Side-chain substitutions in a nanobody directed at Ruthenibacterium FliJ

The starting design was a 113-residue nanobody (VHH) modelled against a helical surface of the flagellar protein FliJ from Ruthenibacterium. No binding measurements entered this work; every structure and effect was computed. Numbering runs sequentially along each chain rather than by an antibody scheme.

Target sequence: MKKFEFSLQKMQRYKQQILDKEKALLAALQNKRDRIQNQIAGLEAFLVEQSHELQARQAKGMSAAELAGHNFIVQNTRTRLEDLRLELLNAEKELEEQRKIVMQASQEVKSIDKLEEKQLEEYQLEASRAENEERMEMLTMTK

Starting nanobody: QVQLQESGGGLVQAGGSLRLSCAASGNILRLYGLGWYRQAPGKEREFVAAINTGGNTNYADSVKGRFTISRDNAKNTVYLQMNSLKPEDTAVYYCASADGLYWGQGTQVTVSS

Modelled complex:
């Protein structure tokens, strides 16, 4: 009895390699999105701290030059936050697009894996029938 | 433009609880950290709590352990759960973006003894 061979084994390996590659890219895009989120969080925390420092300094008396310096820092930080928010939006769009690519590649791997399951089941059924036929032929020959 | 609308304020007895809500326009919760500030009569506005775009939270020392900030991105809403309320928590509570650009109109919280 011949061994089981999946007729599309090379295609199956290729589809799995594609899925693995697309999953690696997905992970890289997730890391990029997380880094941008952390940068935004850091600048937002900085602005919260600056608000507290402004209140404390105003209670002690604050010059016009000091206030202008504070406002300059805050406005520059807000400008950088706007840029980072655009980067986050783009990173999330890339991530969502890559999730769809991974889902499609995963479905293709599942489809070819199901074909392998069917061929293996057919092989096992055929092997069982051949074994039973041999047993029945041997029984009829002896009598 | 970002629009923020607070709700859930009211009168509550000391030791009680309230939950404030901040409904935001559009999909801004993915892009903006939001927070809560409060201002009592005759006092400066003070920071209460914030939640960033990644979900990390920060609290003023005076409210740690009693207040919990959370977000629901599907509803585009940030919540402030206030437990074990004290008369000194009496204030107008404002929802704001963490960068200080956008503010709600405020909701009054009054804690009676």
């Amino acid at each position: 009895m011949k061994k089981f061979e999946f007729s599309l084994q090379k295609m199956q390996r290729y589809k799995q390699q594609i899925l693995d590659k697309e999953k690696a890219l997905l992970a890289a895009l997730q890391n990029k999105r997380d880094r941008i989120q952390n940068q935004i969080a850091g600048l937002e925390a900085f602005l919260v701290e600056q608000s507290h420092e402004l209140q404390a300094r105003q209670a002690k008396g604050m010059s016009a030059a000091e206030l202008a310096g504070h406002n300059f820092i805050v406005q520059n930080t807000r400008t950088r936050l706007e840029d980072l928010r655009l980067e986050l939006l783009n990173a999330e769009k890339e991530l969502e697009e890559q999730r769809k690519i991974v889902m499609q590649a995963s479905q293709e791997v599942k489809s070819i894996d199901k074909l392998e399951e069917k061929q293996l089941e057919e092989y096992q059924l055929e092997a069982s029938r051949a074994e039973n036929e041999e047993r029945m032929e041997m029984l009829t020959m002896t009598k | 433009q970002v629009q923020l609308q607070e709700s859930g304020g009211g009168l509550v007895q000391a030791g009680g609880s309230l939950r404030l809500s901040c409904a935001a326009s559009g999909n801004i919760l993915r892009l903006y950290g939001l927070g809560w500030y409060r201002q009592a009569p005759g006092k400066e506005r003070e920071f209460v709590a914030a939640i960033n775009t990644g979900g990390n939270t920060n609290y003023a020392d005076s409210v740690k352990g009693r207040f919990t900030i959370s977000r629901d991105n599907a509803k585009n809403t940030v919540y402030l759960q206030m437990n074990s309320l004290k008369p000194e928590d009496t204030a107008v509570y404002y929802c704001a973006s963490a960068d200080g650009l956008y503010w709600g109109q405020g909701t009054q919280v009054t804690v009676s003894s």

In the binder's CDR1, Leu31 and Tyr32 lay against target Arg85, and Gly33 made a backbone hydrogen bond with target Glu44. Asn52 in CDR2 rested on target Ala41. In CDR3, Ala98 met target Glu44, Leu101 met target Arg78, and Asp99 made a backbone hydrogen bond with Arg78 and a salt bridge with Arg85. Framework Arg45 added a backbone hydrogen bond with target Gln55. Each step was made on, and compared with, the best design so far, called the template.

Step 1. G54S+L101P altered Gly54 in CDR2, which grazed target Gln37, and Leu101 in CDR3, which lay against target Arg78. Under this pair, predicted affinity went down, and the template was retained. The variant could not be placed with confidence. Proline may have distorted CDR3, since it restricts the backbone and lacks an amide hydrogen, but the two effects could not be separated.

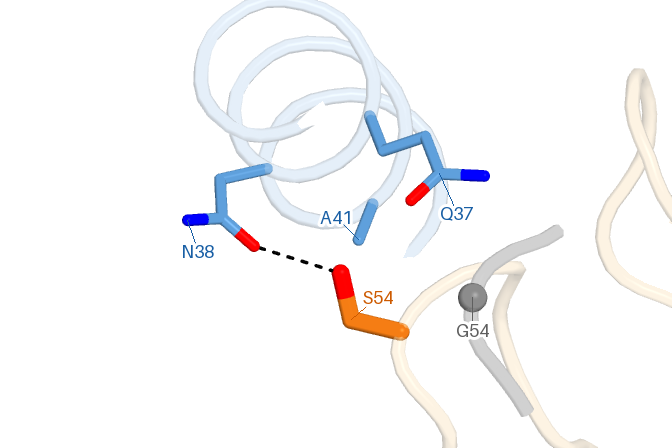
G54S near target Gln37, Asn38 and Ala41, with the old side chain gray, the new one orange and target residues blue. These views use one predicted model apiece and draw its polar contacts as dashes; a bond that most other predictions lack is treated as absent in the text.

Step 2. T53L replaced a CDR2 threonine that only brushed target Gln37 and Ile40. The substitution was predicted to make the nanobody bind better, and the variant became the template. Leu53 packed against both residues. Its longer, nonpolar side chain probably reached far enough to cover Ile40 and the aliphatic part of Gln37.

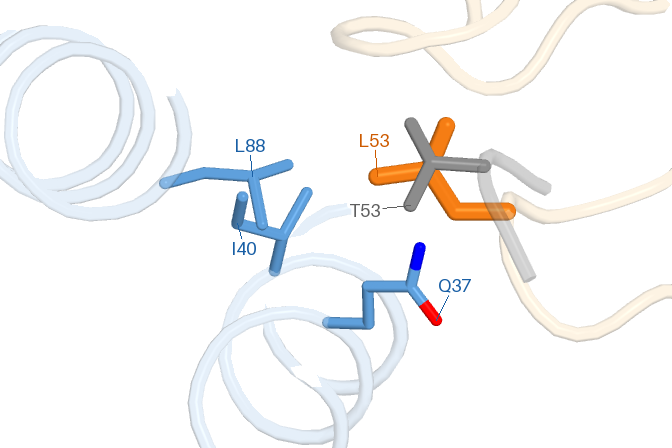
T53L with target Gln37, Ile40 and Leu88.

Step 3. L31E changed a CDR1 leucine that, in the template, rested on target Arg85, Leu88 and Leu89 and made a backbone hydrogen bond with Arg85. Our model estimated that L31E greatly diminished binding, and it was discarded. No reliable pose emerged. A carboxylate against two leucines was probably too costly, even with an arginine nearby.

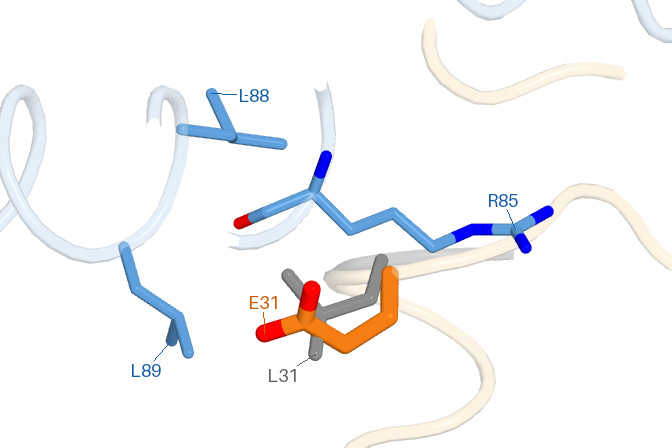
L31E overlaid on the template's pose, with target Arg85, Leu88 and Leu89.

Step 4. L31I exchanged the same leucine, in contact with target Arg85, Leu88 and Leu89, for its isomer. In the prediction, L31I appeared to impair binding severely, so Leu31 stayed. The pose was again uncertain. Hydrophobicity alone was apparently insufficient: isoleucine branches next to the backbone, which may have spoiled the fit or the loop's shape.

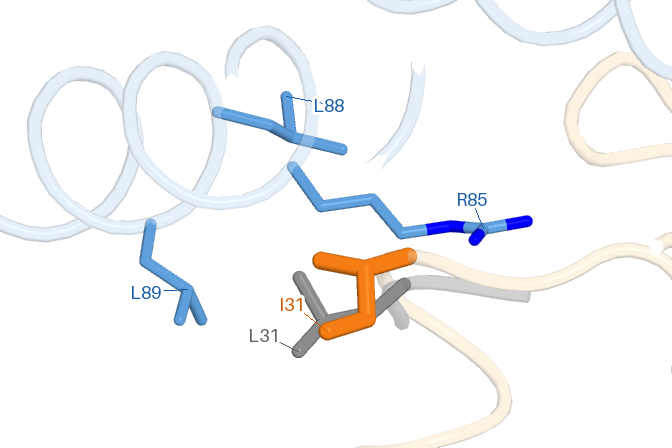
L31I with target Arg85, Leu88 and Leu89.

Step 5. Y32N put a small amide in place of the CDR1 tyrosine lying against target Arg85. It rendered the binder far less potent in predicted binding and was not kept. No dependable placement was found. Asparagine probably could not replace the broad surface that tyrosine offered the arginine.

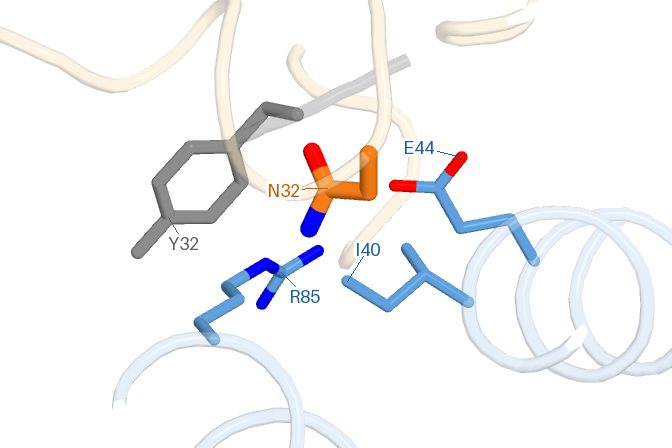
Y32N overlaid on the template's pose, with target Ile40, Glu44 and Arg85.

Step 6. R30S+Y32N altered two CDR1 residues: Arg30, which formed a salt bridge with target Glu92 in the template, and Tyr32, the neighbour of target Arg85. Predicted binding suffered heavily, and the template stood. The complex was modelled without confidence. Serine cannot form a salt bridge, but Y32N alone had already caused a large decline, so the cost of R30S remained unknown.

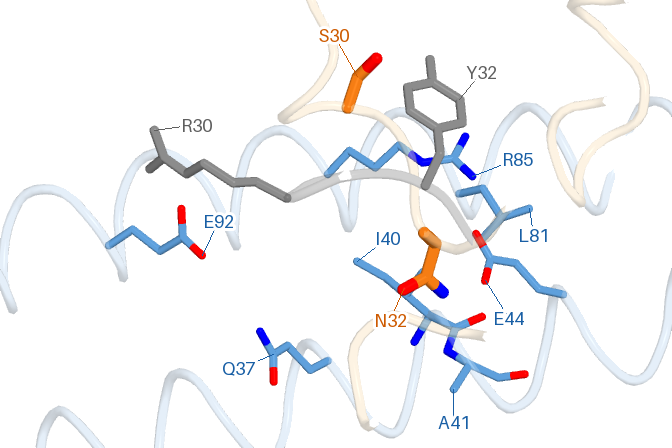
R30S+Y32N overlaid on the template's pose, with target residues including Glu44, Arg85 and Glu92.

Step 7. L53S introduced a small polar residue where the binder's leucine covered target Gln37 and Ile40. Under L53S, computed affinity fell, and Leu53 was retained. The variant lacked a convincing pose. Together with the original threonine, this suggested that short hydroxyl side chains gave the patch too little nonpolar surface.

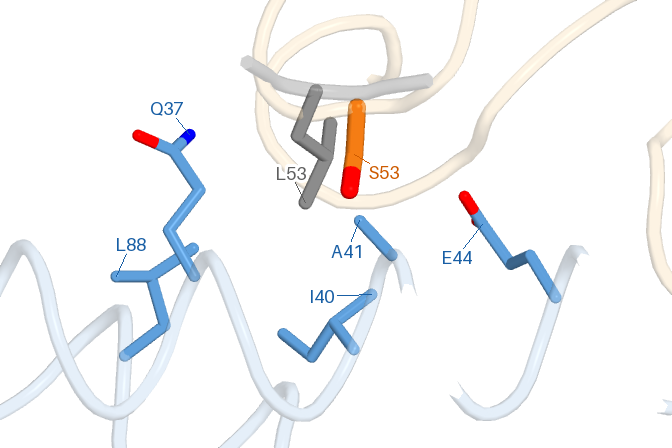
L53S with target Gln37, Ile40, Ala41, Glu44 and Leu88.

Step 8. L101F substituted an aromatic ring for the CDR3 leucine resting on target Arg78. The variant was predicted to bind much as before, and the template was unchanged. Phe101 only skimmed Arg78. That the looser contact carried no clear penalty suggested that this side chain contributed little.

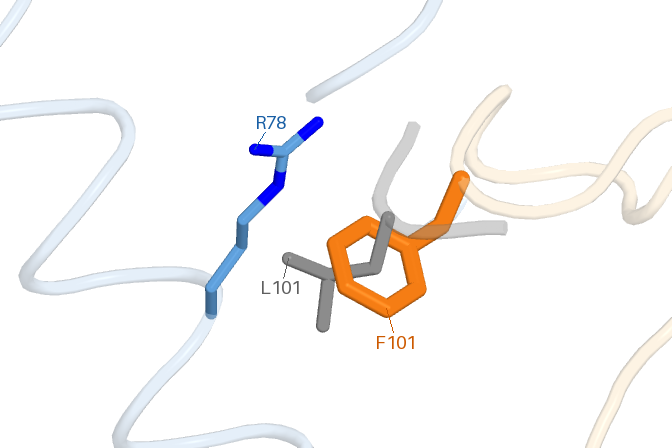
L101F with target Arg78.

Step 9. Y32H placed a smaller, more polar ring at the binder position contacting target Arg85. Our model estimated a steep loss of binding, and Tyr32 was kept. No trustworthy pose resulted. A ring as such was apparently not enough, perhaps because histidine lacked tyrosine's reach and hydroxyl group.

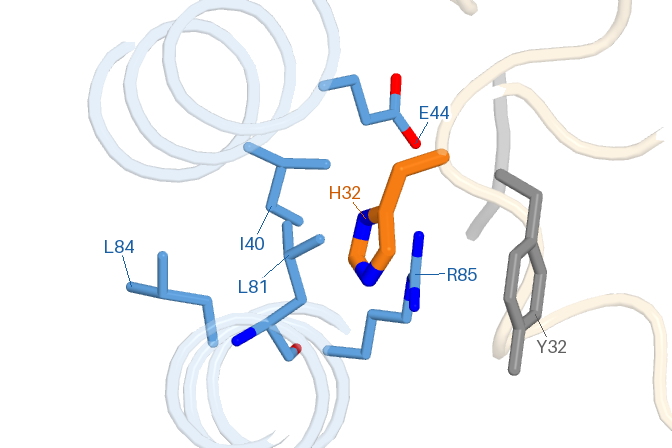
Y32H overlaid on the template's pose, with target residues including Glu44, Leu81 and Arg85.

Step 10. G54N added a side chain at CDR2 Gly54, which had no consistent target contact in the template. G54N appeared to improve modelled binding and was carried forward. Asn54 hydrogen-bonded to target Asn38 and lay against Ala41, while neighbouring Leu53 gained a backbone hydrogen bond with target Glu44. The amide probably supplied a polar partner for Asn38 and helped seat the loop. Asparagine also tolerates some backbone conformations typical of glycine.

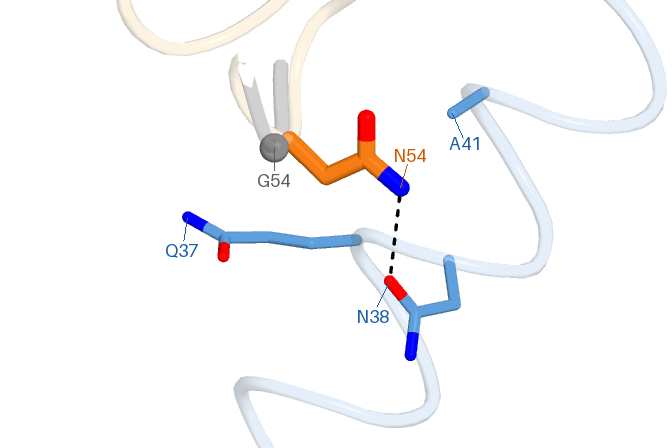
G54N with target Gln37, Asn38 and Ala41.

Step 11. R30K+L53D changed binder Arg30, paired with target Glu92, and binder Leu53, which covered target Gln37 and Ile40 and made a backbone hydrogen bond with Glu44. The pair rendered the nanobody much less potent in predicted binding and was dropped. Its position on the target was uncertain. Aspartate plausibly suited neither nonpolar Ile40 nor acidic Glu44, but lysine, despite keeping the charge, could also have contributed.

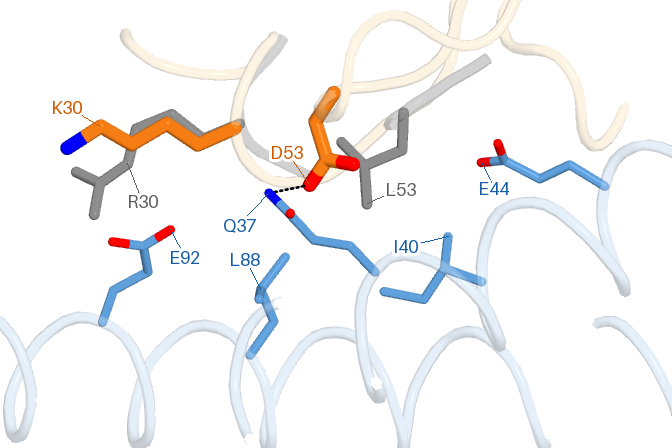
R30K+L53D with target Gln37, Ile40, Glu44, Leu88 and Glu92.

Step 12. Y32F removed only the hydroxyl from the binder tyrosine beside target Arg85. Predicted binding suffered greatly, and the template was retained. The variant could not be positioned reliably. Asparagine, histidine and phenylalanine all lack the phenolic hydroxyl, which therefore seemed important, although the modelled contacts showed no hydrogen bond to the target that would explain why.

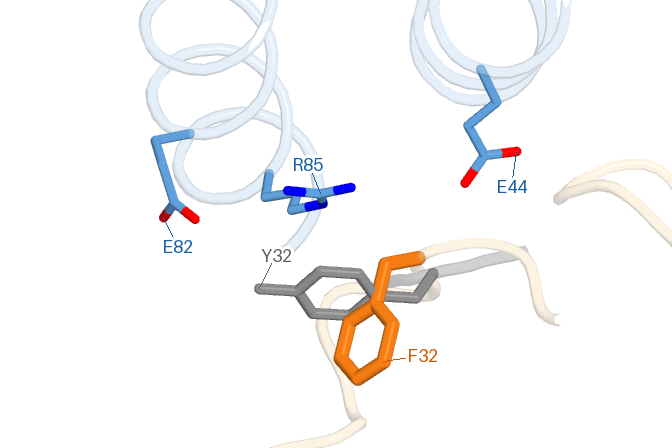
Y32F overlaid on the template's pose, with target Glu44, Glu82 and Arg85.

Step 13. G100D introduced an acid at a CDR3 glycine in marginal contact with target Arg78. Under G100D, expected affinity went down, and the substitution was set aside. Asp100 remained just as marginal and formed no salt bridge. The contacts did not account for the decline, though an unpaired charge next to binder Asp99 may have been unfavourable.

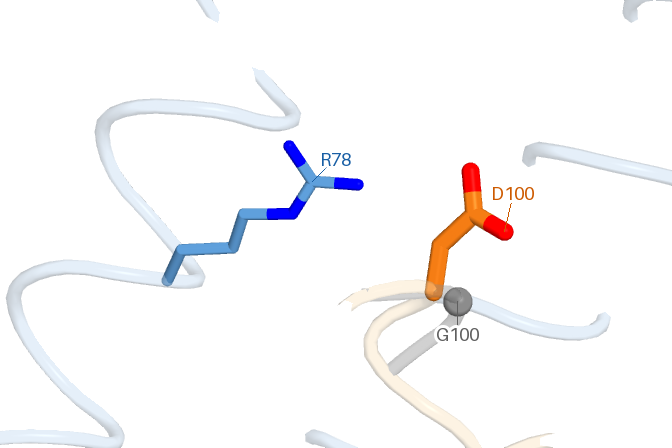
G100D with target Arg78.

Step 14. N52V+G100A changed CDR2 Asn52, which rested on target Ala41, and CDR3 Gly100, which grazed target Arg78. The pair was predicted to make the nanobody bind better, and the variant became the template. Val52 packed against target Ala41, Glu44 and Ala45, Leu53 gained contact with Ala41, and Ala100 still only grazed Arg78. A compact nonpolar side chain plausibly suited the two target alanines, but alanine might also have steadied CDR3, and neither substitution was tested alone.

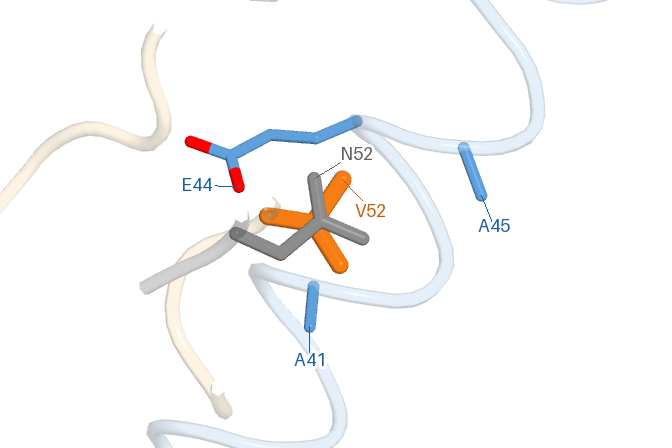
N52V with target Ala41, Glu44 and Ala45.

Step 15. V52I added one carbon to the binder valine seated on target Ala41, Glu44 and Ala45. Our model estimated that V52I diminished binding, so Val52 stayed. Ile52 kept Ala41 and Glu44 but lost Ala45. In CDR3, Ala100 gained a backbone hydrogen bond with target Arg78, while Leu101 lost its packing there. The extra bulk may have shifted the nanobody on the helices.

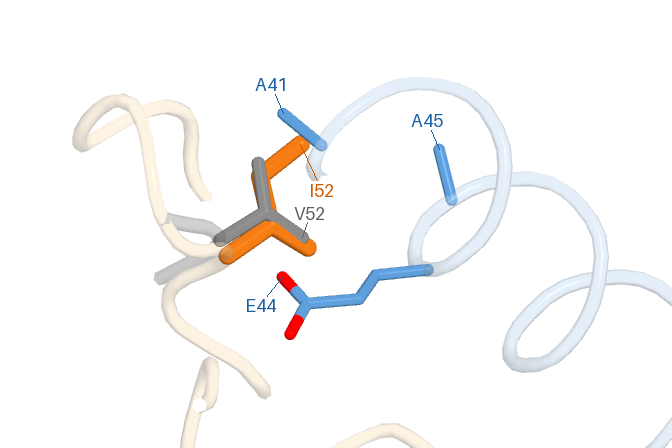
V52I with target Ala41, Glu44 and Ala45.

Step 16. L101V shortened the CDR3 leucine lying against target Arg78. It appeared to have no clear effect on predicted binding, and the template was kept. Val101 maintained the contact. As with phenylalanine, the position seemed tolerant of nonpolar side chains of different sizes.

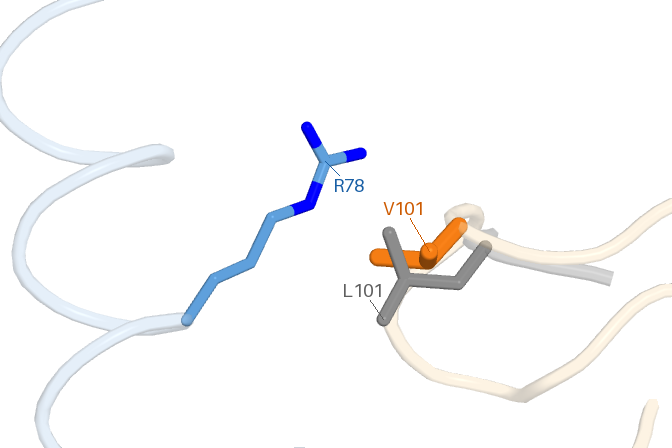
L101V with target Arg78.

The best design overall was the template from step 14, carrying N52V+T53L+G54N+G100A. It was predicted to bind far better than the starting design, with a confidently modelled interface in which framework Phe47 also lay against target Val48 and His52.

Final nanobody: QVQLQESGGGLVQAGGSLRLSCAASGNILRLYGLGWYRQAPGKEREFVAAIVLNGNTNYADSVKGRFTISRDNAKNTVYLQMNSLKPEDTAVYYCASADALYWGQGTQVTVSS

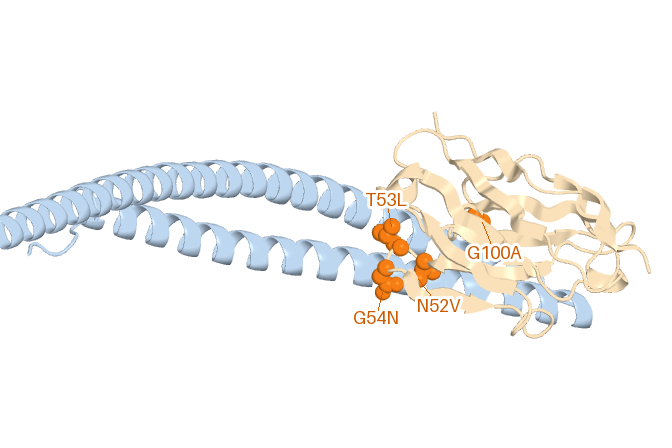
The final complex, with the target pale blue, the binder pale orange and side chains that differ from the start shown as orange spheres.

Against this target, the predictions favoured keeping CDR1 intact, with binder Leu31 on target Arg85, Leu88 and Leu89 and binder Tyr32 on Arg85. Even close analogues were predicted to bind far worse at these two positions. The best design also retained the salt bridges from binder Arg30 to target Glu92 and from binder Asp99 to target Arg85, although neither was tested in isolation.

Along the target helix from Gln37 to Ala45, the predictions favoured a compact nonpolar residue, valine, at binder position 52, a larger one, leucine, at 53, and an asparagine at 54 to pair with target Asn38. Near target Arg78, they accepted alanine at binder position 100 and leucine, valine or phenylalanine at 101. They argued against isoleucine at 52, short polar residues at 53, acids at 31 and 100 and, less certainly, aspartate at 53 and proline at 101.